# A nanobody on bacterial gluconokinase: arginines beside a greasy patch

The target is a bacterial gluconokinase, an enzyme that phosphorylates gluconate, and the binder is a nanobody. Nothing here is measured: the structures are predicted, and the binding outcomes are scores of those predicted interfaces.

Target sequence: MGHSPFLPPLVIMGVSGTGKTVLGAQVAHALDRRFVDADDLHSAANKAKMGSGVPLTDEDRAPWLDSVAVEAARTPAPVIACSALKRTYRDLLRRSAPSLVFIHLDGPREVIADHLARRDHEFMSPDLLDSQLATLEPLAAEEAHATVDVDQSIPDVLNAILDSVNRMSA
Starting nanobody: QVQLVESGGGLVQAGGSLRLSCVVSGSNFSSYNVGWYRQAPGKQRELVAAIFSDGGTYYVDSVKGRFTISKDNAKKTVYLQMNSLKPEDTADYFCNLLGIVEDGKFVWGQGTQVTVSS

In silico complex, binder last:
Amino acid sequence: MGHSPFLPPLVIMGVSGTGKTVLGAQVAHALDRRFVDADDLHSAANKAKMGSGVPLTDEDRAPWLDSVAVEAARTPAPVIACSALKRTYRDLLRRSAPSLVFIHLDGPREVIADHLARRDHEFMSPDLLDSQLATLEPLAAEEAHATVDVDQSIPDVLNAILDSVNRMSA
Amino acid sequence: QVQLVESGGGLVQAGGSLRLSCVVSGSNFSSYNVGWYRQAPGKQRELVAAIFSDGGTYYVDSVKGRFTISKDNAKKTVYLQMNSLKPEDTADYFCNLLGIVEDGKFVWGQGTQVTVSS
């Protein structure tokens, strides 16, 4: 009996400056899936706090993570851009969407900082980038994921993501 | 590397019960999360139940109260007890380490067929 390819919910994760939104939207389009940017699900209070360069606490994130978990559990499977930096955040999402796979956009700080510095219309405080990098907990072997290097052009990163997803589904 | 072997499927009348077994090879069994999936012909494979390494469980709404997932760490086996079976439960049933990949591909077993006659 032949089986259709399995495509799980995908979370495109990483710190700011790794291209989660741009790459996540393009991945969603290529896979004919809905795209969700988790940053759009933050409360106005959280958005103000991030805009002023103040890191969010776990208490700030709790209702936001609940909203992301609702989206991750929807059918058909979405592609979600979400930083997902702590294991506990990733665990919460997996409890609502157990088949979830993370695509970790990763790279050296200097590469990510350079990407942020080149953006004309959006600023990320250097202190916030450092806070995110300090917060990032490496994904464990038992966490379903793939890591994609961002030290290459956006089209090459996109191709690497799609190659990983297509290989998983074959 | 990791292999999963499903068994326990068969033909059963509506209202009946079956217990599926998934034997998982590998030294890290107790640390993994394990899911039971099903796939009817022409449909996408869907998760129906999961058991996490800490013993927590997950069920999709269509099987809550009818299916129970459990595990035996010593036997490296995950069970799916399926009660009050309905014709719409007819499918191939597969277990998986919840999306863990090897060599870039999800790892599935051969599956076990469950057929529920009306």

The site poses a mixed chemical problem. Three arginines of the target, R94, R95 and R167, offer positive charge and long, flat-ended side chains. Between them lie greasy residues, F6, P8, P98, V101 and M168, while E142 adds an acidic spot. A binder has to answer charge in some places and bury oily surface in others.

The starting nanobody, numbered sequentially along its chain, is modelled with its CDR2 loop near the target's R95 and P98. Its CDR3 loop runs along M168 and reaches into the greasy patch through F106. Each trial below is compared with the current lead, the best design so far.

1. The first trial joins two CDR3 edits, G104->T + F106->Y. It ranks far lower, and the starting design remains the current lead. There, G104 shares a backbone-to-backbone hydrogen bond with the target's M168, and F106 sits among F6, P8, V101 and M168. With both edits, neither residue can be placed with confidence. Tyrosine brings a polar hydroxyl to an oily pocket, which may hurt, but the trial cannot separate the two edits.

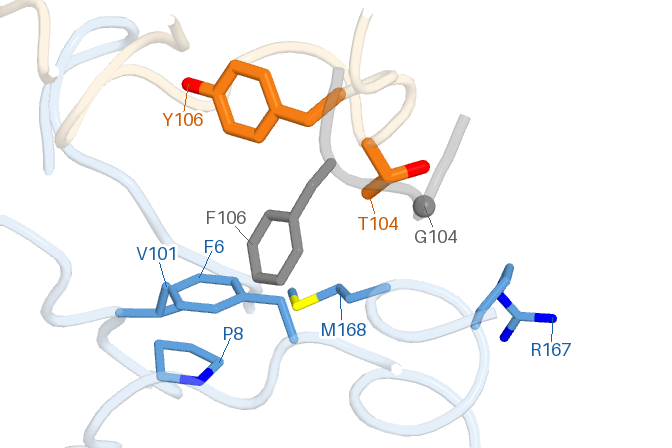
The edits G104->T and F106->Y, new side chains in orange and old in gray, laid onto the earlier design's pose near the target's F6, P8, V101, R167 and M168 in blue. In every panel, a dashed line is a polar contact in that particular model; the text follows the consensus of the predictions, so the two can differ.

2. Trial 2 makes one CDR2 edit, Y58->P. It ranks far lower and is set aside. In the current lead, Y58 rests against the target's P98; the prediction gives P58 no dependable position. Proline is smaller than tyrosine and has no aromatic ring, so it probably offers P98 less surface.

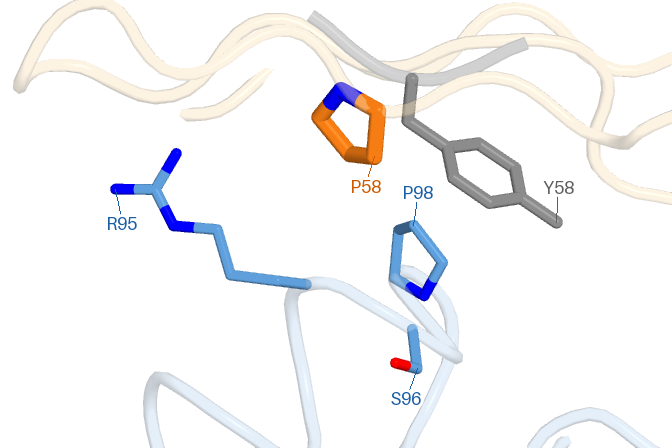
The edit Y58->P beside the target's R95, S96 and P98.

3. Here the edit is F106->W, in CDR3. The design ranks far lower, so F106 stays. The phenylalanine touches the target's F6, P8, V101 and M168 and also makes a backbone hydrogen bond with M168. The placement of W106 is uncertain. Tryptophan is just as aromatic but larger, and may not fit the pocket as this version of the nanobody presents it.

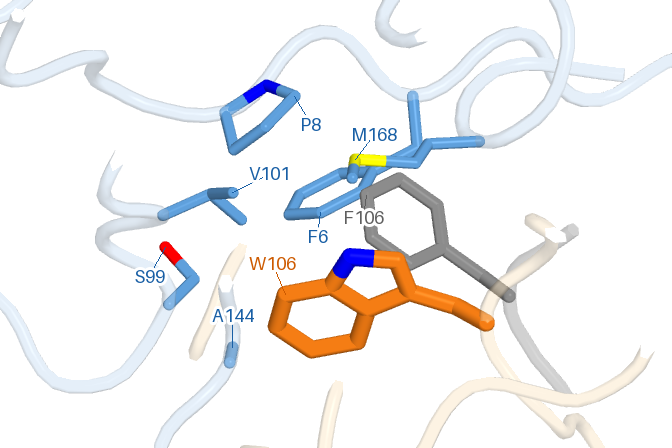
The edit F106->W beside the target's F6, P8, S99, V101, A144 and M168.

4. Trial 4 pairs a CDR2 edit with a CDR3 edit, G56->F + K105->R. It ranks higher, and both edits carry forward in a new current lead. G56 had little contact with the target's R95, whereas F56 lies against it; K105 had little contact with R167 and M168, whereas R105 rests on R167. F52 also gains contact with R94, though I100 loses E142 and A144, and V101 loses M168. An aromatic ring can stack favorably on an arginine, a plausible benefit at position 56, but the credit belongs to the pair.

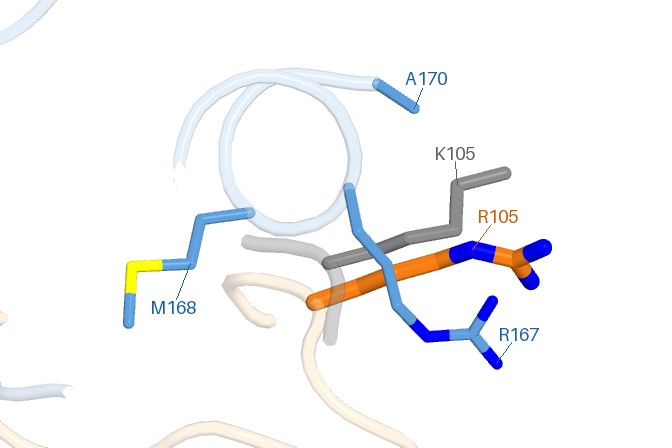
The edit K105->R beside the target's R167, M168 and A170.

5. The next edit, R105->D, reverses a charge in CDR3. It ranks far lower, and R105 is kept. The arginine lies along the target's R167, while D105 has no trustworthy placement. Simple charge pairing would have favored an acid beside R167, so the contacts do not explain this result.

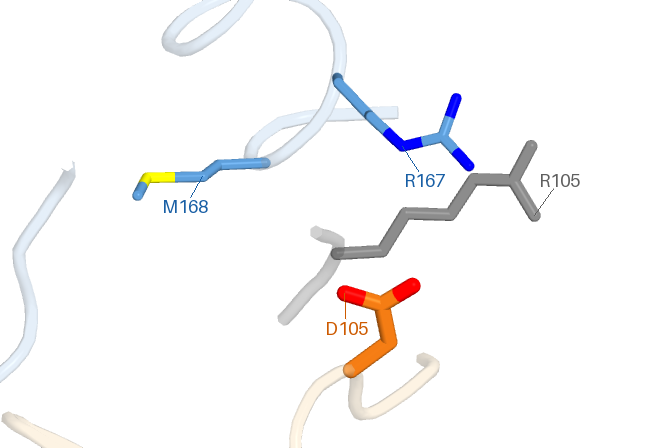
The edit R105->D, laid onto the earlier design's pose near the target's R167 and M168.

6. Two neighbors in CDR3 change together, D103->G + G104->I. The design ranks far lower, leaving the current lead unchanged. D103 forms a salt bridge with the target's R167 and a hydrogen bond to it from its own backbone; G104 keeps its backbone pairing with M168. Neither replacement is placed confidently. Glycine removes the negative charge that answers R167, a likely cost, though the isoleucine may share the blame.

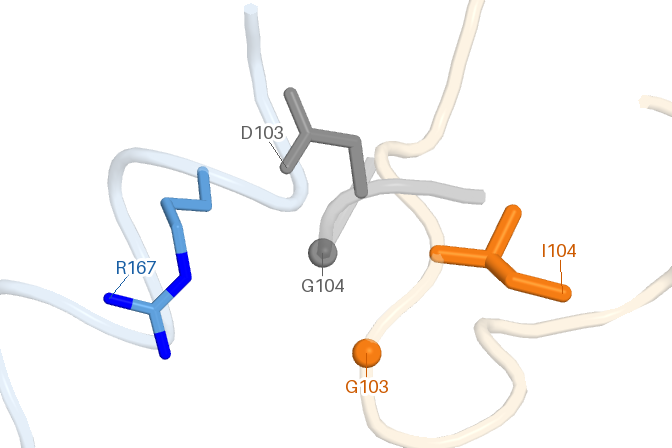
The edits D103->G and G104->I beside the target's R167.

7. Trial 7 returns to CDR2 with Y58->N. It ranks higher and becomes the current lead, now carrying F56, R105 and N58. Y58 touched the target's P98. N58 keeps that contact and adds a hydrogen bond from its side chain to the backbone of R95, while I100 regains contact with E142. A compact, polar amide seems to suit this spot, where it can satisfy the target's backbone and still touch the proline.

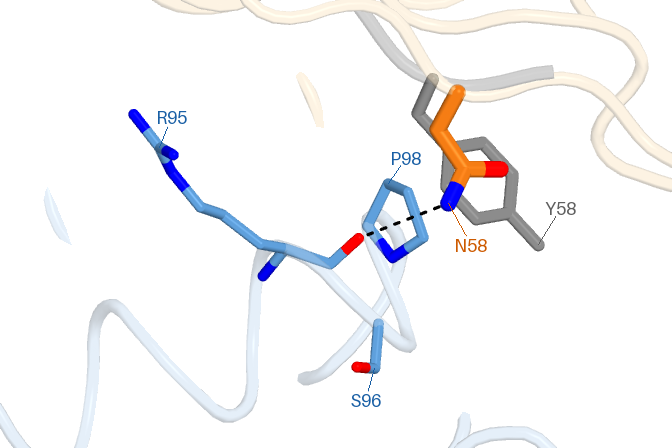
The edit Y58->N beside the target's R95, S96 and P98.

8. Two CDR3 edits come next, L98->F + R105->K. Together they rank far lower, and both are dropped. F98 still meets the target's P98, as L98 did, and K105 touches R167 and A170. The visible losses are elsewhere: Y37 gives up its hydrogen bond to S99, and I100 its contact with E142. The bulkier ring at 98 may disturb the neighboring fit, but no variant here tests it apart from the lysine.

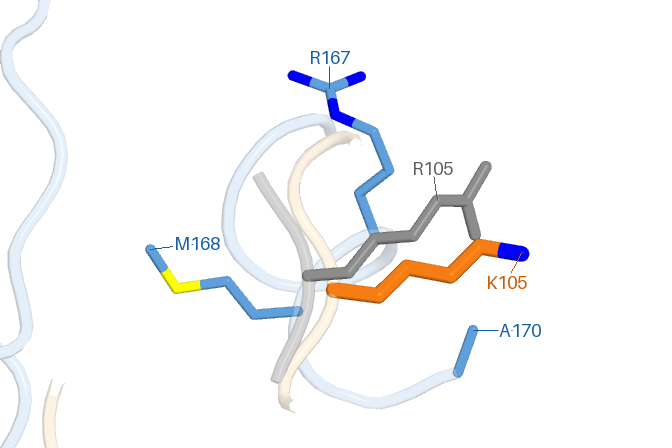
The edit R105->K beside the target's R167, M168 and A170.

9. Trial 9 combines F52->T in CDR2 with G104->W in CDR3. It ranks far lower, so the current lead stands. F52 spans the target's R94, R95 and P98, and G104 pairs backbone to backbone with M168; both replacements lack a reliable position. Threonine is small and offers no ring to the arginines, while tryptophan puts great bulk where there was no side chain. Either could be costly, and the trial does not say which matters more.

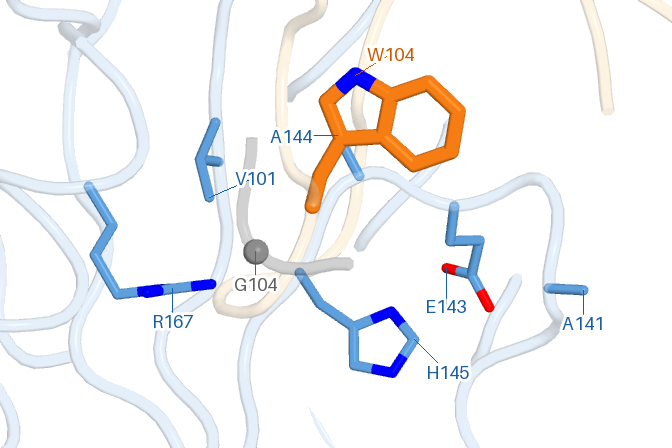
The edit G104->W, laid onto the earlier design's pose near the target's V101, A141, E143, A144, H145 and R167.

10. Now G104->V is tried alone. It ranks far lower, and the glycine remains. G104 meets the target's M168 through backbone alone, and V104 cannot be placed with confidence. Since valine is only moderately large, the likely reading is that this close backbone contact leaves little room for a side chain.

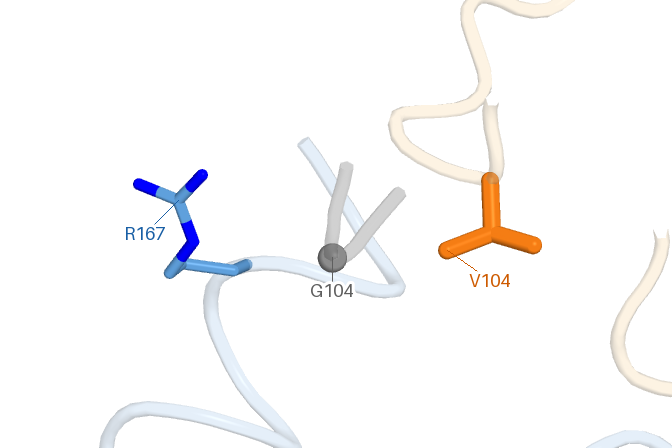
The edit G104->V, laid onto the earlier design's pose near the target's R167.

11. Trial 11 joins F56->L in CDR2 with I100->T in CDR3. The design ranks lower, a plain loss rather than a large one, and neither edit is kept. L56 still touches the target's R95, but T100 has no lasting contact where I100 met E142. The backbone hydrogen bond from D103 to R167 also disappears. Threonine is smaller and less oily than isoleucine, which may explain part of the drop; leucine's lack of an aromatic ring may explain some too.

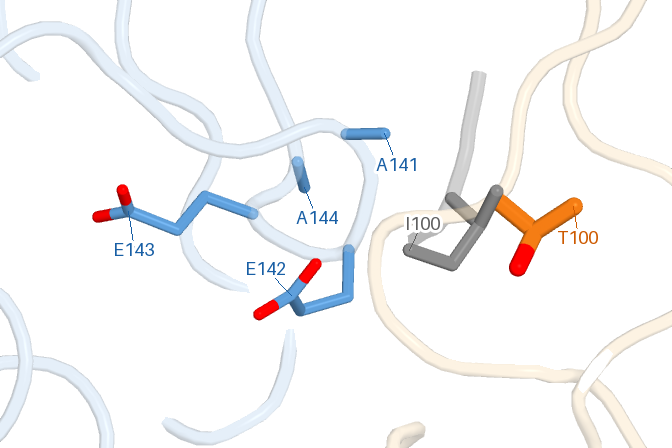
The edit I100->T beside the target's A141, E142, E143 and A144.

12. F106->Y now stands on its own. It ranks far lower, and the current lead keeps F106. The tyrosine still touches the target's F6, P8 and M168 but loses V101. The two side chains differ by a single hydroxyl, so the probable problem is a polar group in greasy surroundings.

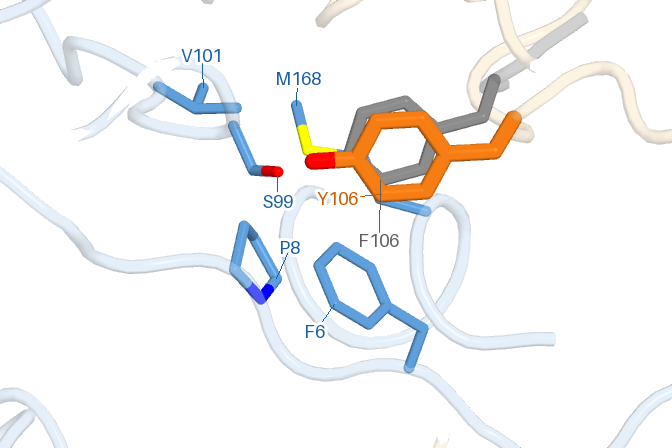
The edit F106->Y beside the target's F6, P8, S99, V101 and M168.

13. The edit D103->T tests the CDR3 acid alone. It ranks far lower and is not carried forward. D103 makes a backbone hydrogen bond to the target's R167, while T103 has no confident placement. Threonine also has a backbone, so the more telling difference is probably its missing negative charge beside an arginine.

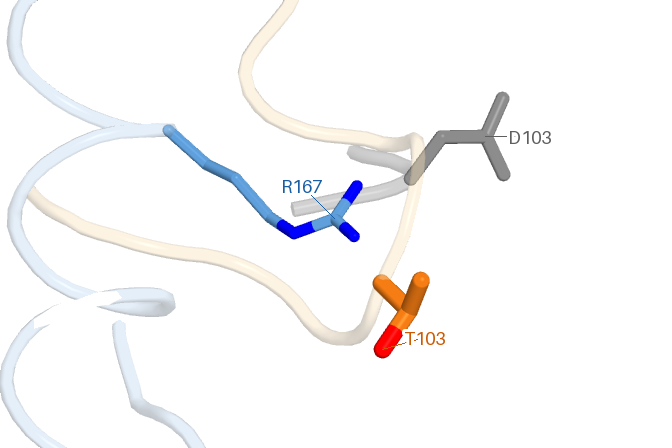
The edit D103->T beside the target's R167.

14. Trial 14 makes a small change in CDR3, V101->L. It ranks higher, and L101 joins F56, R105 and N58 in the new current lead. V101 touched the target's M168; L101 touches both M168 and A144. Nearby, G99 gains a backbone-to-backbone hydrogen bond with A144. Leucine is slightly larger and just as oily, which plausibly lets it cover more of this greasy surface.

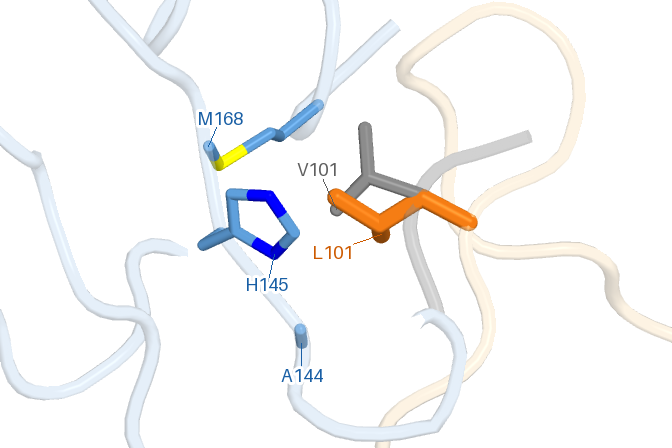
The edit V101->L beside the target's A144, H145 and M168.

15. In CDR2, the edit is F56->R. It ranks far lower, and the phenylalanine stays. F56 lies against the target's R95, whereas R56 is not placed reliably. The change sets one positive charge near another and gives up the aromatic ring, so repulsion is a reasonable suspect.

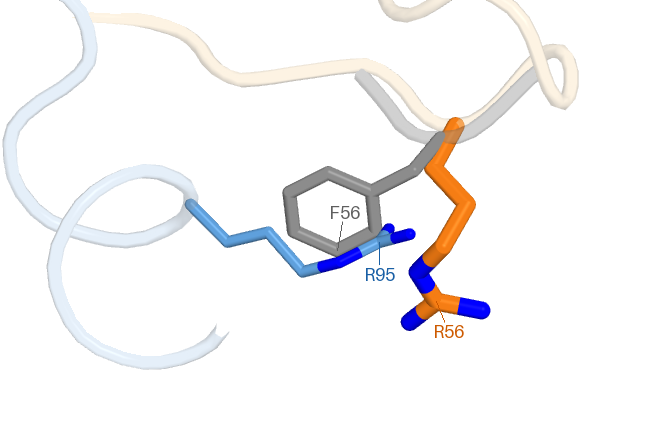
The edit F56->R, laid onto the earlier design's pose near the target's R95.

16. Trial 16 pairs N58->E in CDR2 with F106->H in CDR3. It ranks far lower, and both edits are discarded. N58 bonds to the backbone of the target's R95 and touches P98; F106 fills the space among F6, P8, V101 and M168. Confidence is lost in both new positions. Histidine is more polar than phenylalanine and so a poorer match for that oily pocket, but the glutamate's share is unknown.

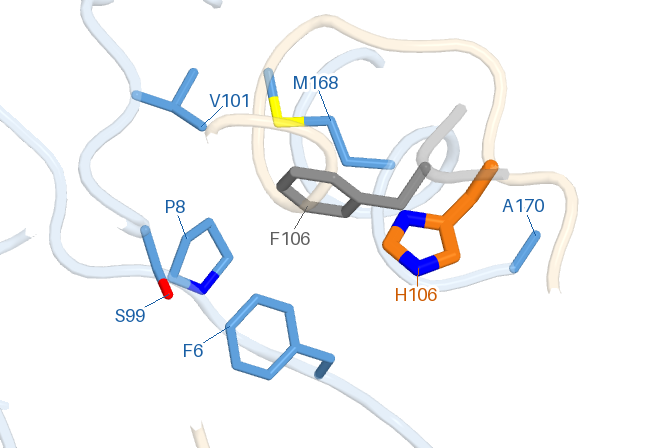
The edit F106->H, laid onto the earlier design's pose near the target's F6, P8, S99, V101, M168 and A170.

17. F106->W is tried again, now on the improved background. This time it ranks level with the current lead, which is retained. W106 touches the same four target residues as F106: F6, P8, V101 and M168. However, G99 loses its backbone hydrogen bond with A144, and L101 loses contact with that residue. The larger ring appears tolerable here, perhaps at its neighbors' expense.

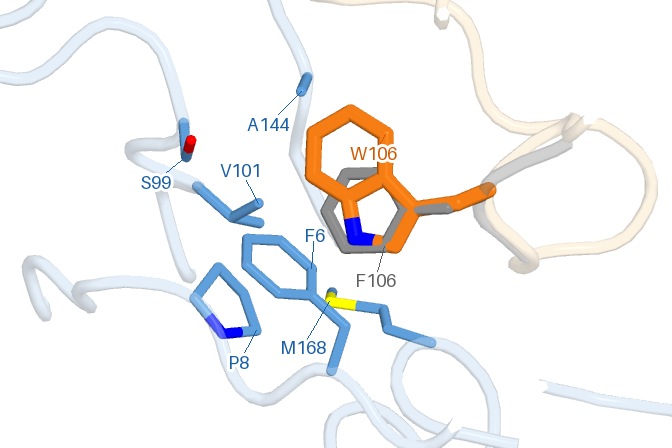
The edit F106->W beside the target's F6, P8, S99, V101, A144 and M168.

18. The last trial is F52->Y, in CDR2. It ranks far lower, so F52 remains. The phenylalanine reaches the target's R94, R95 and P98. Y52 gains a side-chain hydrogen bond to the backbone of R94 and still touches R95, but it loses P98, and the whole predicted pose shifts. The added hydroxyl may favor a different arrangement, one that a single new hydrogen bond does not redeem.

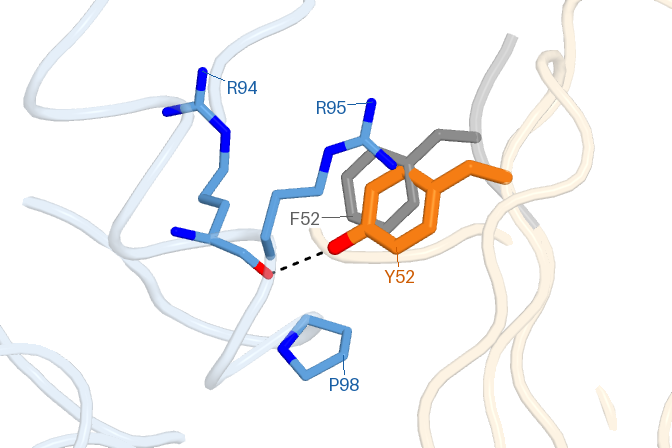
The edit F52->Y beside the target's R94, R95 and P98.

The overall best is therefore the design from trial 14, which differs from the start by G56->F, K105->R, Y58->N and V101->L. It ranks far higher than the starting nanobody, with a confidently predicted interface.

Final nanobody: QVQLVESGGGLVQAGGSLRLSCVVSGSNFSSYNVGWYRQAPGKQRELVAAIFSDGFTNYVDSVKGRFTISKDNAKKTVYLQMNSLKPEDTADYFCNLLGILEDGRFVWGQGTQVTVSS

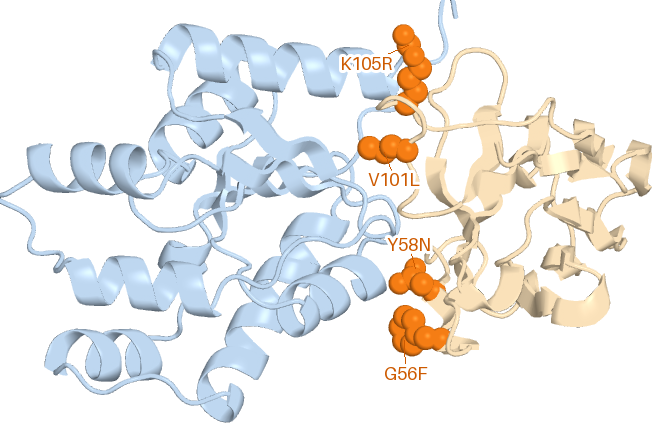
The whole final complex, target in pale blue and nanobody in pale orange, with the side chains that differ from the start as orange spheres.

**What this target wants from a binder**

The predictions favor aromatic, uncharged side chains in CDR2 against the target's R94, R95 and P98. Phenylalanine serves at 52, where even tyrosine ranks far lower, and at 56, where arginine does. Leucine at 56 was tried only alongside another edit, so its own effect is open. Position 58 favors a compact side chain that can hydrogen-bond to the backbone of R95: asparagine ranks above tyrosine, and proline far below it. D54, never varied, is modelled in a salt bridge with R95.

In CDR3, the predictions favor an acid at 103 beside R167, glycine at 104 against M168, and leucine at 101 over M168 and A144. Position 106 needs a greasy aromatic: phenylalanine works throughout, tyrosine ranks far lower, and tryptophan depends on the rest of the design. Arginine at 105 is favored over aspartate, for reasons the contacts leave unclear; lysine there was never isolated from other edits. The oily residues at 98 and 100 look useful, but were changed only in combination.

What to avoid, then, is a side chain at 104, a polar group in the pocket around 106, added positive charge at 56, and loss of the acid at 103. The broader lesson is that matching charge or adding a hydrogen bond is not enough if the surrounding fit is lost.